The target is a helix-turn-helix transcriptional regulator from Acinetobacter: MLRDTASLDISALLPPTQAIKPLRLKYKQVCELLNVSRDCLRKIMESDQSFPKPFKSGSSRQSAVYFDTEEIEVWYAKQKEKCRREQMRS

The starting binder is a nanobody (VHH): QVQLVESGGGLVQAGGSLRLSCAASGISVSDYSMAWYRQDPGKQRALVARIGILGVATYDDSVKGRFTISRDNAKNTVHLQMNSLKPEDTAVYYCNARNVLTRQNYWGQGTQVTVSS

Predicted starting complex, target first:
């Protein structure tokens, strides 16, 4: 649900009373938000160089990999505009 | 032209509930990052809750567990369900729409929430 969609280990980045932080998303959460399979997301990342690049929470091989929520939303907004332009051209 | 119109404010006893509504025109709420801000006299507006275009909601710590932001794309509205209200929740509440690509903001006129002890 709303508060549960993005449990993050970085909750202390900003003072809690002054700002709402962007959430970080794990690979599975991106799949859920975009409503795509893990394999579909992999193919998107391979074919679309504009898709946001993930980052690690640490330096180890086992460190969790995250995506920035705002970057995913910007990418999604651009896809919606592209789709609308293509529909208007038909 | 873009217009945001808040409603649902008023006077309520501590422990009570209110549901704020924001009706949008000139934009689709599905394309915007929608938020509720509050303003205390003499202070800048402070973010209370935000719901992104993918539906990820975030909250100020002071309202977590008590307030819920939601979006109704069919009615082109955004809501703030305010439960377990406290006197410190008293403020003018504003609806905000932010274009994710251009970062332009639009604001409503505000609705007064007053919580009596």

Residues are numbered sequentially along each chain, not by an antibody scheme. All structures and effects described here are computed predictions, untested by experiment.

The site centres on the target helix running from Thr69 through Lys80. From the binder's CDR2 loop, Ile53 lies against this helix, while Leu54 and Val56 reach between it and target Leu33 and Leu34. CDR3 sets Val100 and Leu101 on the same helix, and Asp31 in CDR1 forms salt bridges with target Lys80 and Arg84. This nanobody is the initial working design, the best so far, from which each new design is made and against which it is judged.

The first design changes binder isoleucine 53 to glutamine, leucine 54 to histidine and leucine 101 to glutamate. Together the original residues cover target Leu34 and much of the helix from Ile72 to Lys78. Predicted affinity falls sharply, and no reliable bound structure emerges. Making three nonpolar contact residues polar probably costs hydrophobic burial, though their shares cannot be separated.

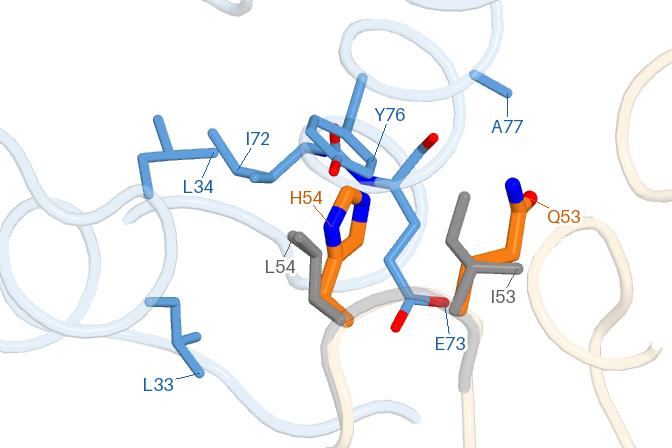
Leucine 54 to histidine and isoleucine 53 to glutamine are overlaid on the earlier pose, with old side chains gray, new ones orange and target residues, including Leu34, Glu73 and Tyr76, blue. In every panel, a dashed line is a polar contact in that particular model; the text follows the consensus of the predictions, so the two can differ.

The next design changes valine 100 to asparagine, where the valine rests against target Val74. This is predicted to weaken binding greatly, leaving the binder's placement uncertain. Asparagine is similar in size, so polarity is the likely cause: its amide would give up water to face a side chain that offers no hydrogen bonds.

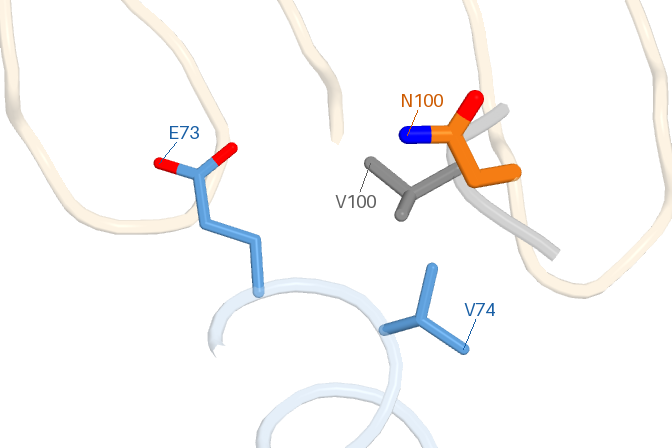
Valine 100 to asparagine is overlaid on the earlier pose beside target Glu73 and Val74.

Changing tyrosine 59 to valine alters a CDR2 residue with no lasting target contact. Predicted affinity is essentially unchanged, and the working design keeps tyrosine. The binder shifts, but valine finds no steady partner either, suggesting that the position matters little in this arrangement.

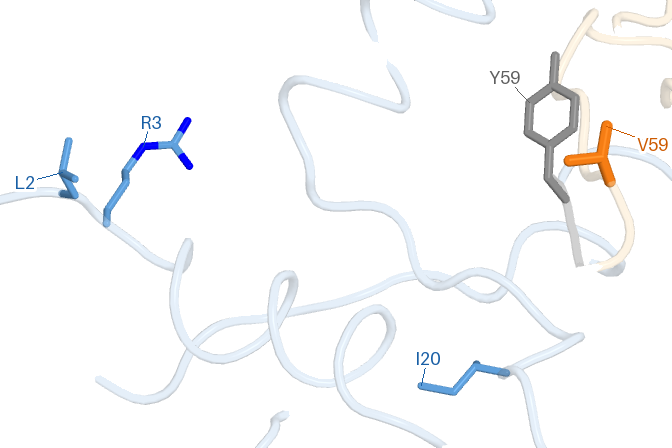
Tyrosine 59 to valine is shown with target Leu2, Arg3 and Ile20.

Another CDR2 replacement, glycine 52 to lysine, comes where the binder just grazes target Glu73. Predicted affinity drops steeply, and the complex can no longer be modelled with confidence. Although lysine could in principle pair with the glutamate, its long side chain may not fit, or the loop may depend on glycine's flexibility.

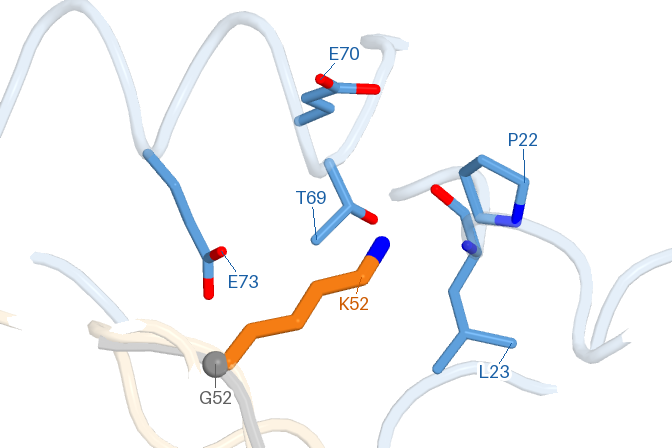
Glycine 52 to lysine is placed on the earlier pose near target Thr69, Glu70 and Glu73.

In CDR3, leucine 101 to glycine changes a residue lying against target Ala77 and Lys78. Binding is predicted to be much weaker, with no well-defined complex. Glycine has no side chain to cover the alanine's methyl group or the lysine's hydrocarbon stem, and it may also loosen the loop.

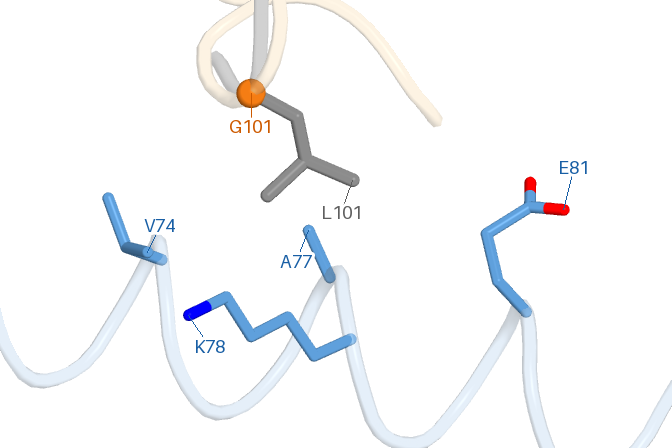
Leucine 101 to glycine is overlaid on the earlier pose by target Ala77 and Lys78.

The next design combines glycine 52 to glutamine, valine 56 to leucine and tyrosine 59 to tryptophan. Gly52 skims target Glu73, Val56 meets target Leu33 and Thr69, and Tyr59 has no steady partner. Predicted affinity falls. The binder sits differently, with Gln52 against target Glu73, Leu56 against Lys21, Pro22 and Leu33, and Trp59 against Gln18 and Ile20. These new contacts do not explain the decline, and the starting nanobody remains the working design.

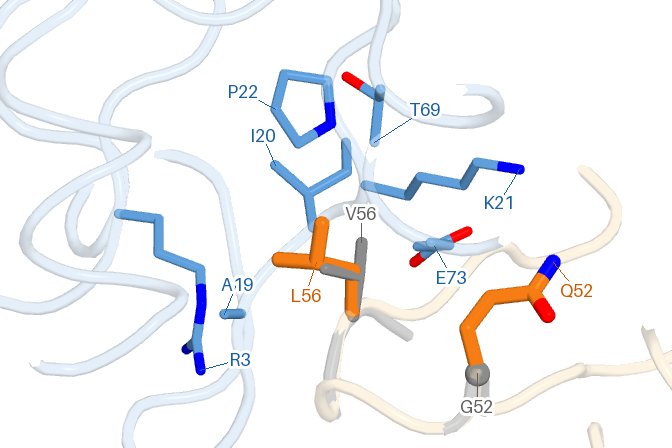
Valine 56 to leucine and glycine 52 to glutamine appear near target Lys21, Pro22 and Glu73, with the old binder laid onto the new pose.

Glycine 55 to asparagine is then paired with tyrosine 59 to phenylalanine. Gly55 only brushes target Glu73, and Tyr59 makes no persistent contact. The pair is predicted to strengthen binding, and both replacements enter the working design. Neither new residue gains a contact, but the binder shifts and its Arg98 forms a salt bridge with target Glu70. The benefit may therefore be indirect, and it cannot be assigned to either replacement.

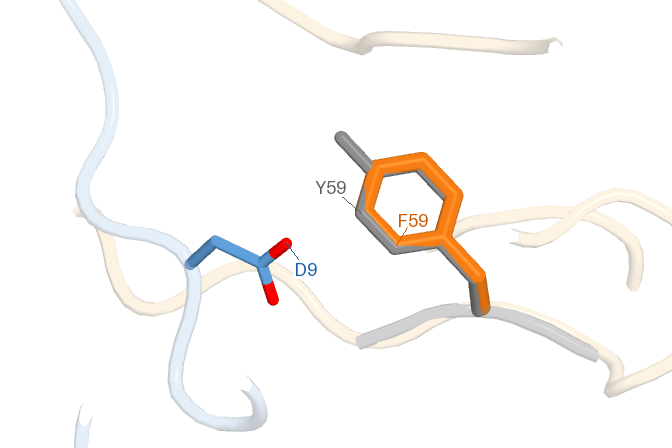
Tyrosine 59 to phenylalanine is shown with target Asp9, the old binder superposed on the new pose.

Three replacements follow: isoleucine 51 to phenylalanine, isoleucine 53 to methionine and phenylalanine 59 to isoleucine. Of these residues only Ile53 steadily touches the target, at Glu73, Tyr76 and Ala77. Predicted affinity falls a long way. Met53 keeps those contacts, but the binder moves: Leu54 loses its contact with target Leu34 and its backbone hydrogen bond to Glu73, and the Arg98 salt bridge breaks. The damage seems to arise away from the replaced side chains, perhaps through a reshaped CDR2.

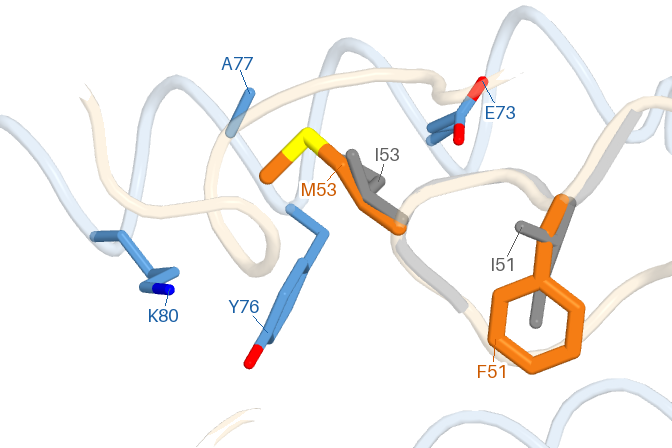
Isoleucine 53 to methionine and isoleucine 51 to phenylalanine appear with target Glu73, Tyr76 and Ala77, the old binder laid onto the new pose.

Isoleucine 53 to aspartate is next combined with asparagine 55 to alanine. Ile53 lies on target Glu73, Tyr76 and Ala77, while Asn55 hardly reaches Glu73. A large loss of affinity is predicted, and no dependable pose is found. Repulsion between aspartate and target Glu73 is plausible, although losing Asn55 may contribute.

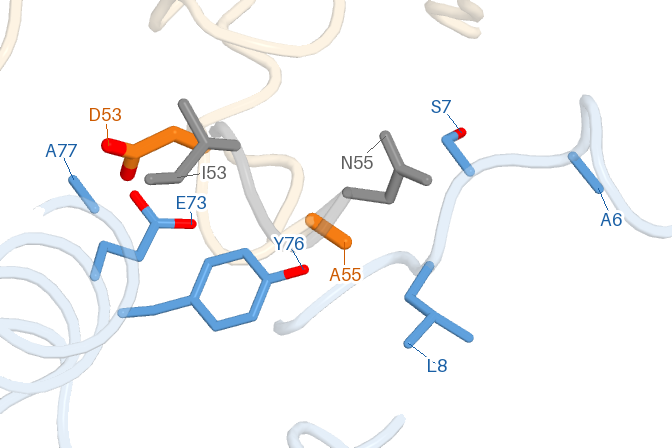
Isoleucine 53 to aspartate and asparagine 55 to alanine are overlaid on the earlier pose near target Glu73, Tyr76 and Ala77.

Another design changes leucine 54 to phenylalanine and phenylalanine 59 to tryptophan. Leu54 sits among target Leu34, Glu73 and Tyr76, whereas Phe59 has no regular partner. The combination is predicted to weaken binding severely, and the binder has no clear placement. Both side chains grow, so crowding at either is possible.

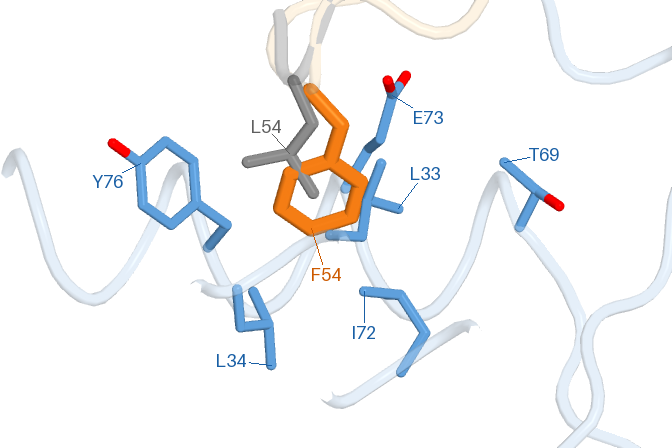
Leucine 54 to phenylalanine is placed on the earlier pose among target Leu34, Ile72 and Tyr76.

Valine 56 to leucine is now made alone, at the position touching target Leu33 and Thr69. Predicted affinity rises, and Leu56 joins the working design. The longer side chain keeps Leu33 and reaches Ala19, Lys21 and Pro22 in a target loop, while a shift of the binder brings Phe59 onto target Gln18 and Ile20. Engaging this loop apparently outweighs the losses: binder Ile53 and Leu54 give up their backbone hydrogen bonds to Glu73, and Leu54 leaves Leu34. The same replacement was part of an earlier rejected design, where its companions may have masked its value.

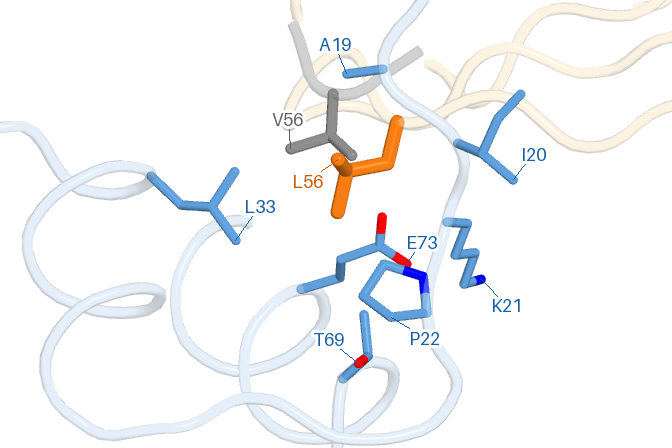
Valine 56 to leucine is shown with target Ala19, Lys21, Pro22 and Leu33, the old binder superposed on the new pose.

The next design changes glycine 52 to valine, at the fringe of target Glu73, and leucine 101 to phenylalanine, over target Ala77 and Lys78. Predicted binding weakens greatly, with no trustworthy structure for the complex. Every design that gives position 52 a side chain has fared worse, which casts suspicion on the valine without clearing the phenylalanine.

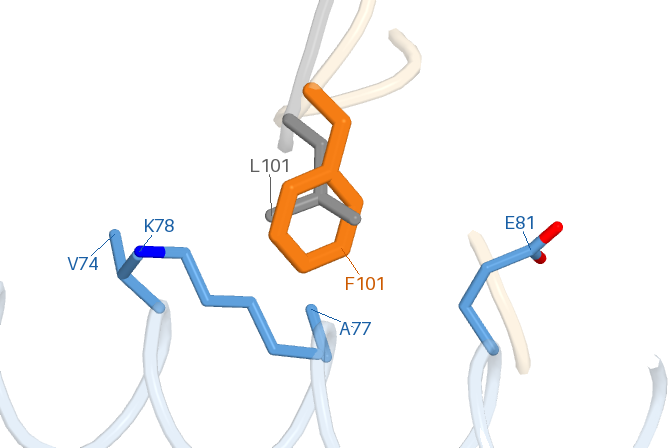
Leucine 101 to phenylalanine is overlaid on the earlier pose by target Ala77, Lys78 and Glu81.

Isoleucine 53 to asparagine, alanine 57 to valine and leucine 101 to tyrosine are then made together. Ile53 covers target Glu73, Tyr76 and Ala77, and Leu101 covers Ala77 and Lys78. Ala57 by now touches target Gln18 and forms backbone-to-backbone hydrogen bonds with Ala19 and Lys21. The set is predicted to strengthen binding, and all three are carried forward.

Asn53 trades nonpolar contact for a hydrogen bond to the backbone of target Glu73. Val57 keeps alanine's contacts and adds target Ile20, while Tyr101 keeps leucine's and extends to target Glu81. Binder Leu54 regains Leu34, although Ser30, Phe59 and Val100 lose contacts with target Lys80, Gln18 and Ala77, respectively. Valine favors an extended backbone, which may suit pairing with the target loop, but no replacement can be credited alone.

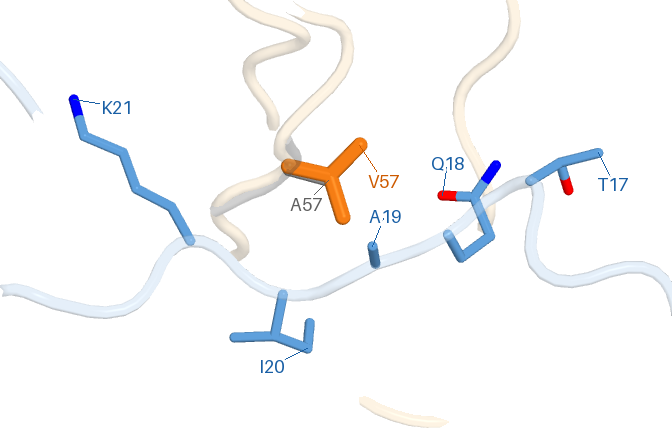
Alanine 57 to valine is shown beside the target loop from Thr17 to Lys21.

The following design changes leucine 54 to isoleucine and valine 57 to proline. Leu54 nestles among target Leu34, Ile72, Glu73 and Tyr76, and Val57 pairs with the target loop. Predicted affinity drops sharply, and the pose becomes uncertain. Proline lacks the amide hydrogen needed for full backbone pairing, a likely cause, and isoleucine's different branching may also fit poorly.

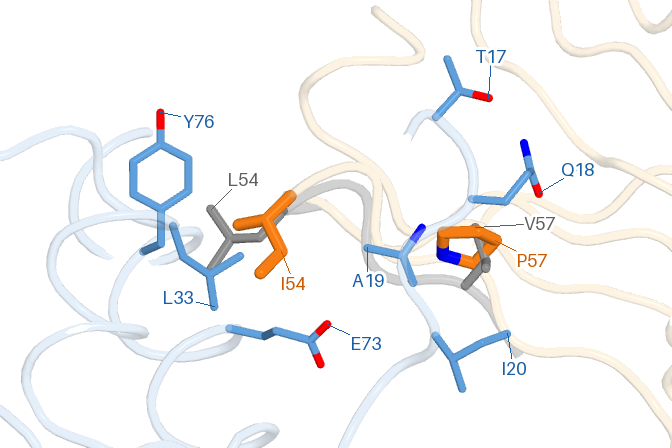
Leucine 54 to isoleucine and valine 57 to proline are overlaid on the earlier pose near target Ala19, Ile20, Glu73 and Tyr76.

Next come valine 57 to threonine, threonine 58 to valine and tyrosine 101 to asparagine. Val57 rests on target Gln18 and Ile20, Thr58 grazes Lys21, and Tyr101 spans Ala77, Lys78 and Glu81. Much weaker binding is predicted, without a convincing bound arrangement. Positions 57 and 101 both lose nonpolar surface, which could account for this, though the effect of Val58 is unknown.

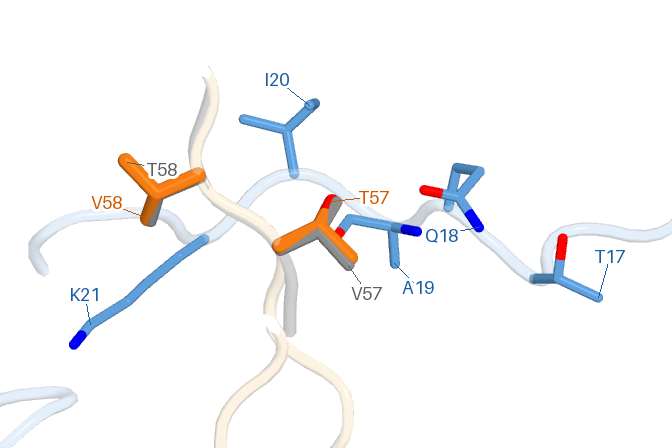
Valine 57 to threonine and threonine 58 to valine are placed on the earlier pose beside target Gln18, Ile20 and Lys21.

Leucine 54 to phenylalanine returns as a single replacement, amid target Leu34, Ile72, Glu73 and Tyr76. Predicted affinity falls, so leucine stays. The ring keeps these contacts and adds target Leu33. Binder Ser30 regains its hydrogen bond to Lys80 and Asn55 engages the target loop, but Asn53 loses its bond to the Glu73 backbone. The larger ring may displace its neighbour, illustrating that additional contacts need not mean a better fit.

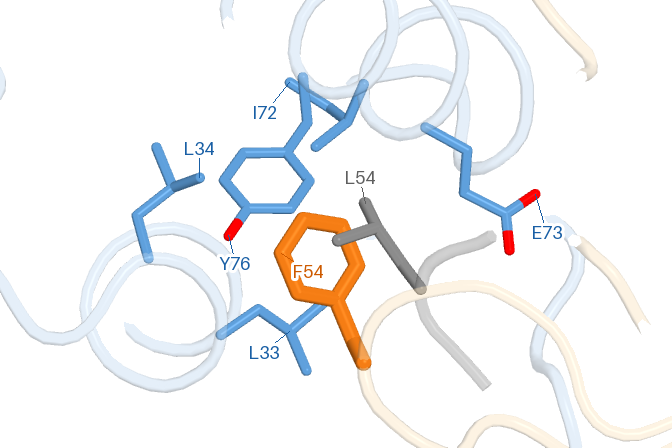
Leucine 54 to phenylalanine is shown among target Leu33, Leu34, Ile72, Glu73 and Tyr76.

A further design changes asparagine 53 to glycine, phenylalanine 59 to tryptophan and threonine 102 to valine. Asn53 bonds to the backbone of target Glu73, Phe59 meets Ile20, and Thr102 meets Glu81. Predicted affinity falls steeply, and the binder cannot be placed reliably. Loss of the asparagine's hydrogen bond and the bulk of tryptophan are both possible reasons.

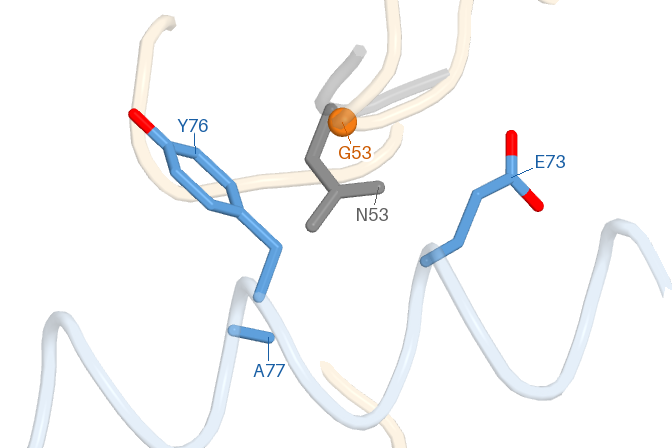
Asparagine 53 to glycine is overlaid on the earlier pose near target Glu73, Tyr76 and Ala77.

The best design overall carries Asn53, Asn55, Leu56, Val57, Phe59 and Tyr101. Its interface is modelled with confidence, and its predicted affinity is far above that of the starting nanobody.

Its sequence is: QVQLVESGGGLVQAGGSLRLSCAASGISVSDYSMAWYRQDPGKQRALVARIGNLNLVTFDDSVKGRFTISRDNAKNTVHLQMNSLKPEDTAVYYCNARNVYTRQNYWGQGTQVTVSS

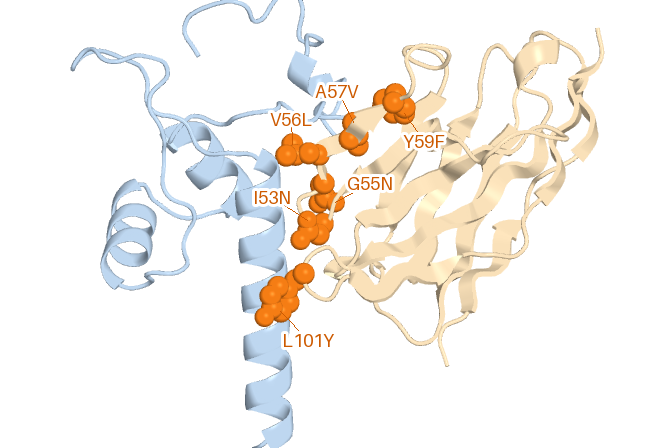
The final complex shows the target in pale blue and the binder in pale orange, with side chains that differ from the start as orange spheres.

The predictions favor a binder that holds both the target's helical surface and its Gln18 to Pro22 loop. On the helices, they prefer leucine to phenylalanine at binder position 54, among target Leu34, Ile72 and Tyr76, and nonpolar valine to asparagine at 100, against Val74. Position 101 appears to need a substantial side chain, such as leucine or tyrosine, over Ala77 and Lys78. Around these, binder Asp31 pairs with Lys80, Asn53 bonds to the Glu73 backbone and Thr102 touches Glu81. Along the target loop, the favored arrangement has leucine's reach at 56, a small nonpolar residue with a free backbone amide at 57, and phenylalanine at 59 against Ile20.

The predictions argue against lysine in place of binder Gly52, and perhaps any side chain there, and against stripping nonpolar surface from 100 or 101. Aspartate at 53, proline at 57 and tryptophan at 59 also look unfavorable, though less certainly, because each appears only alongside other replacements.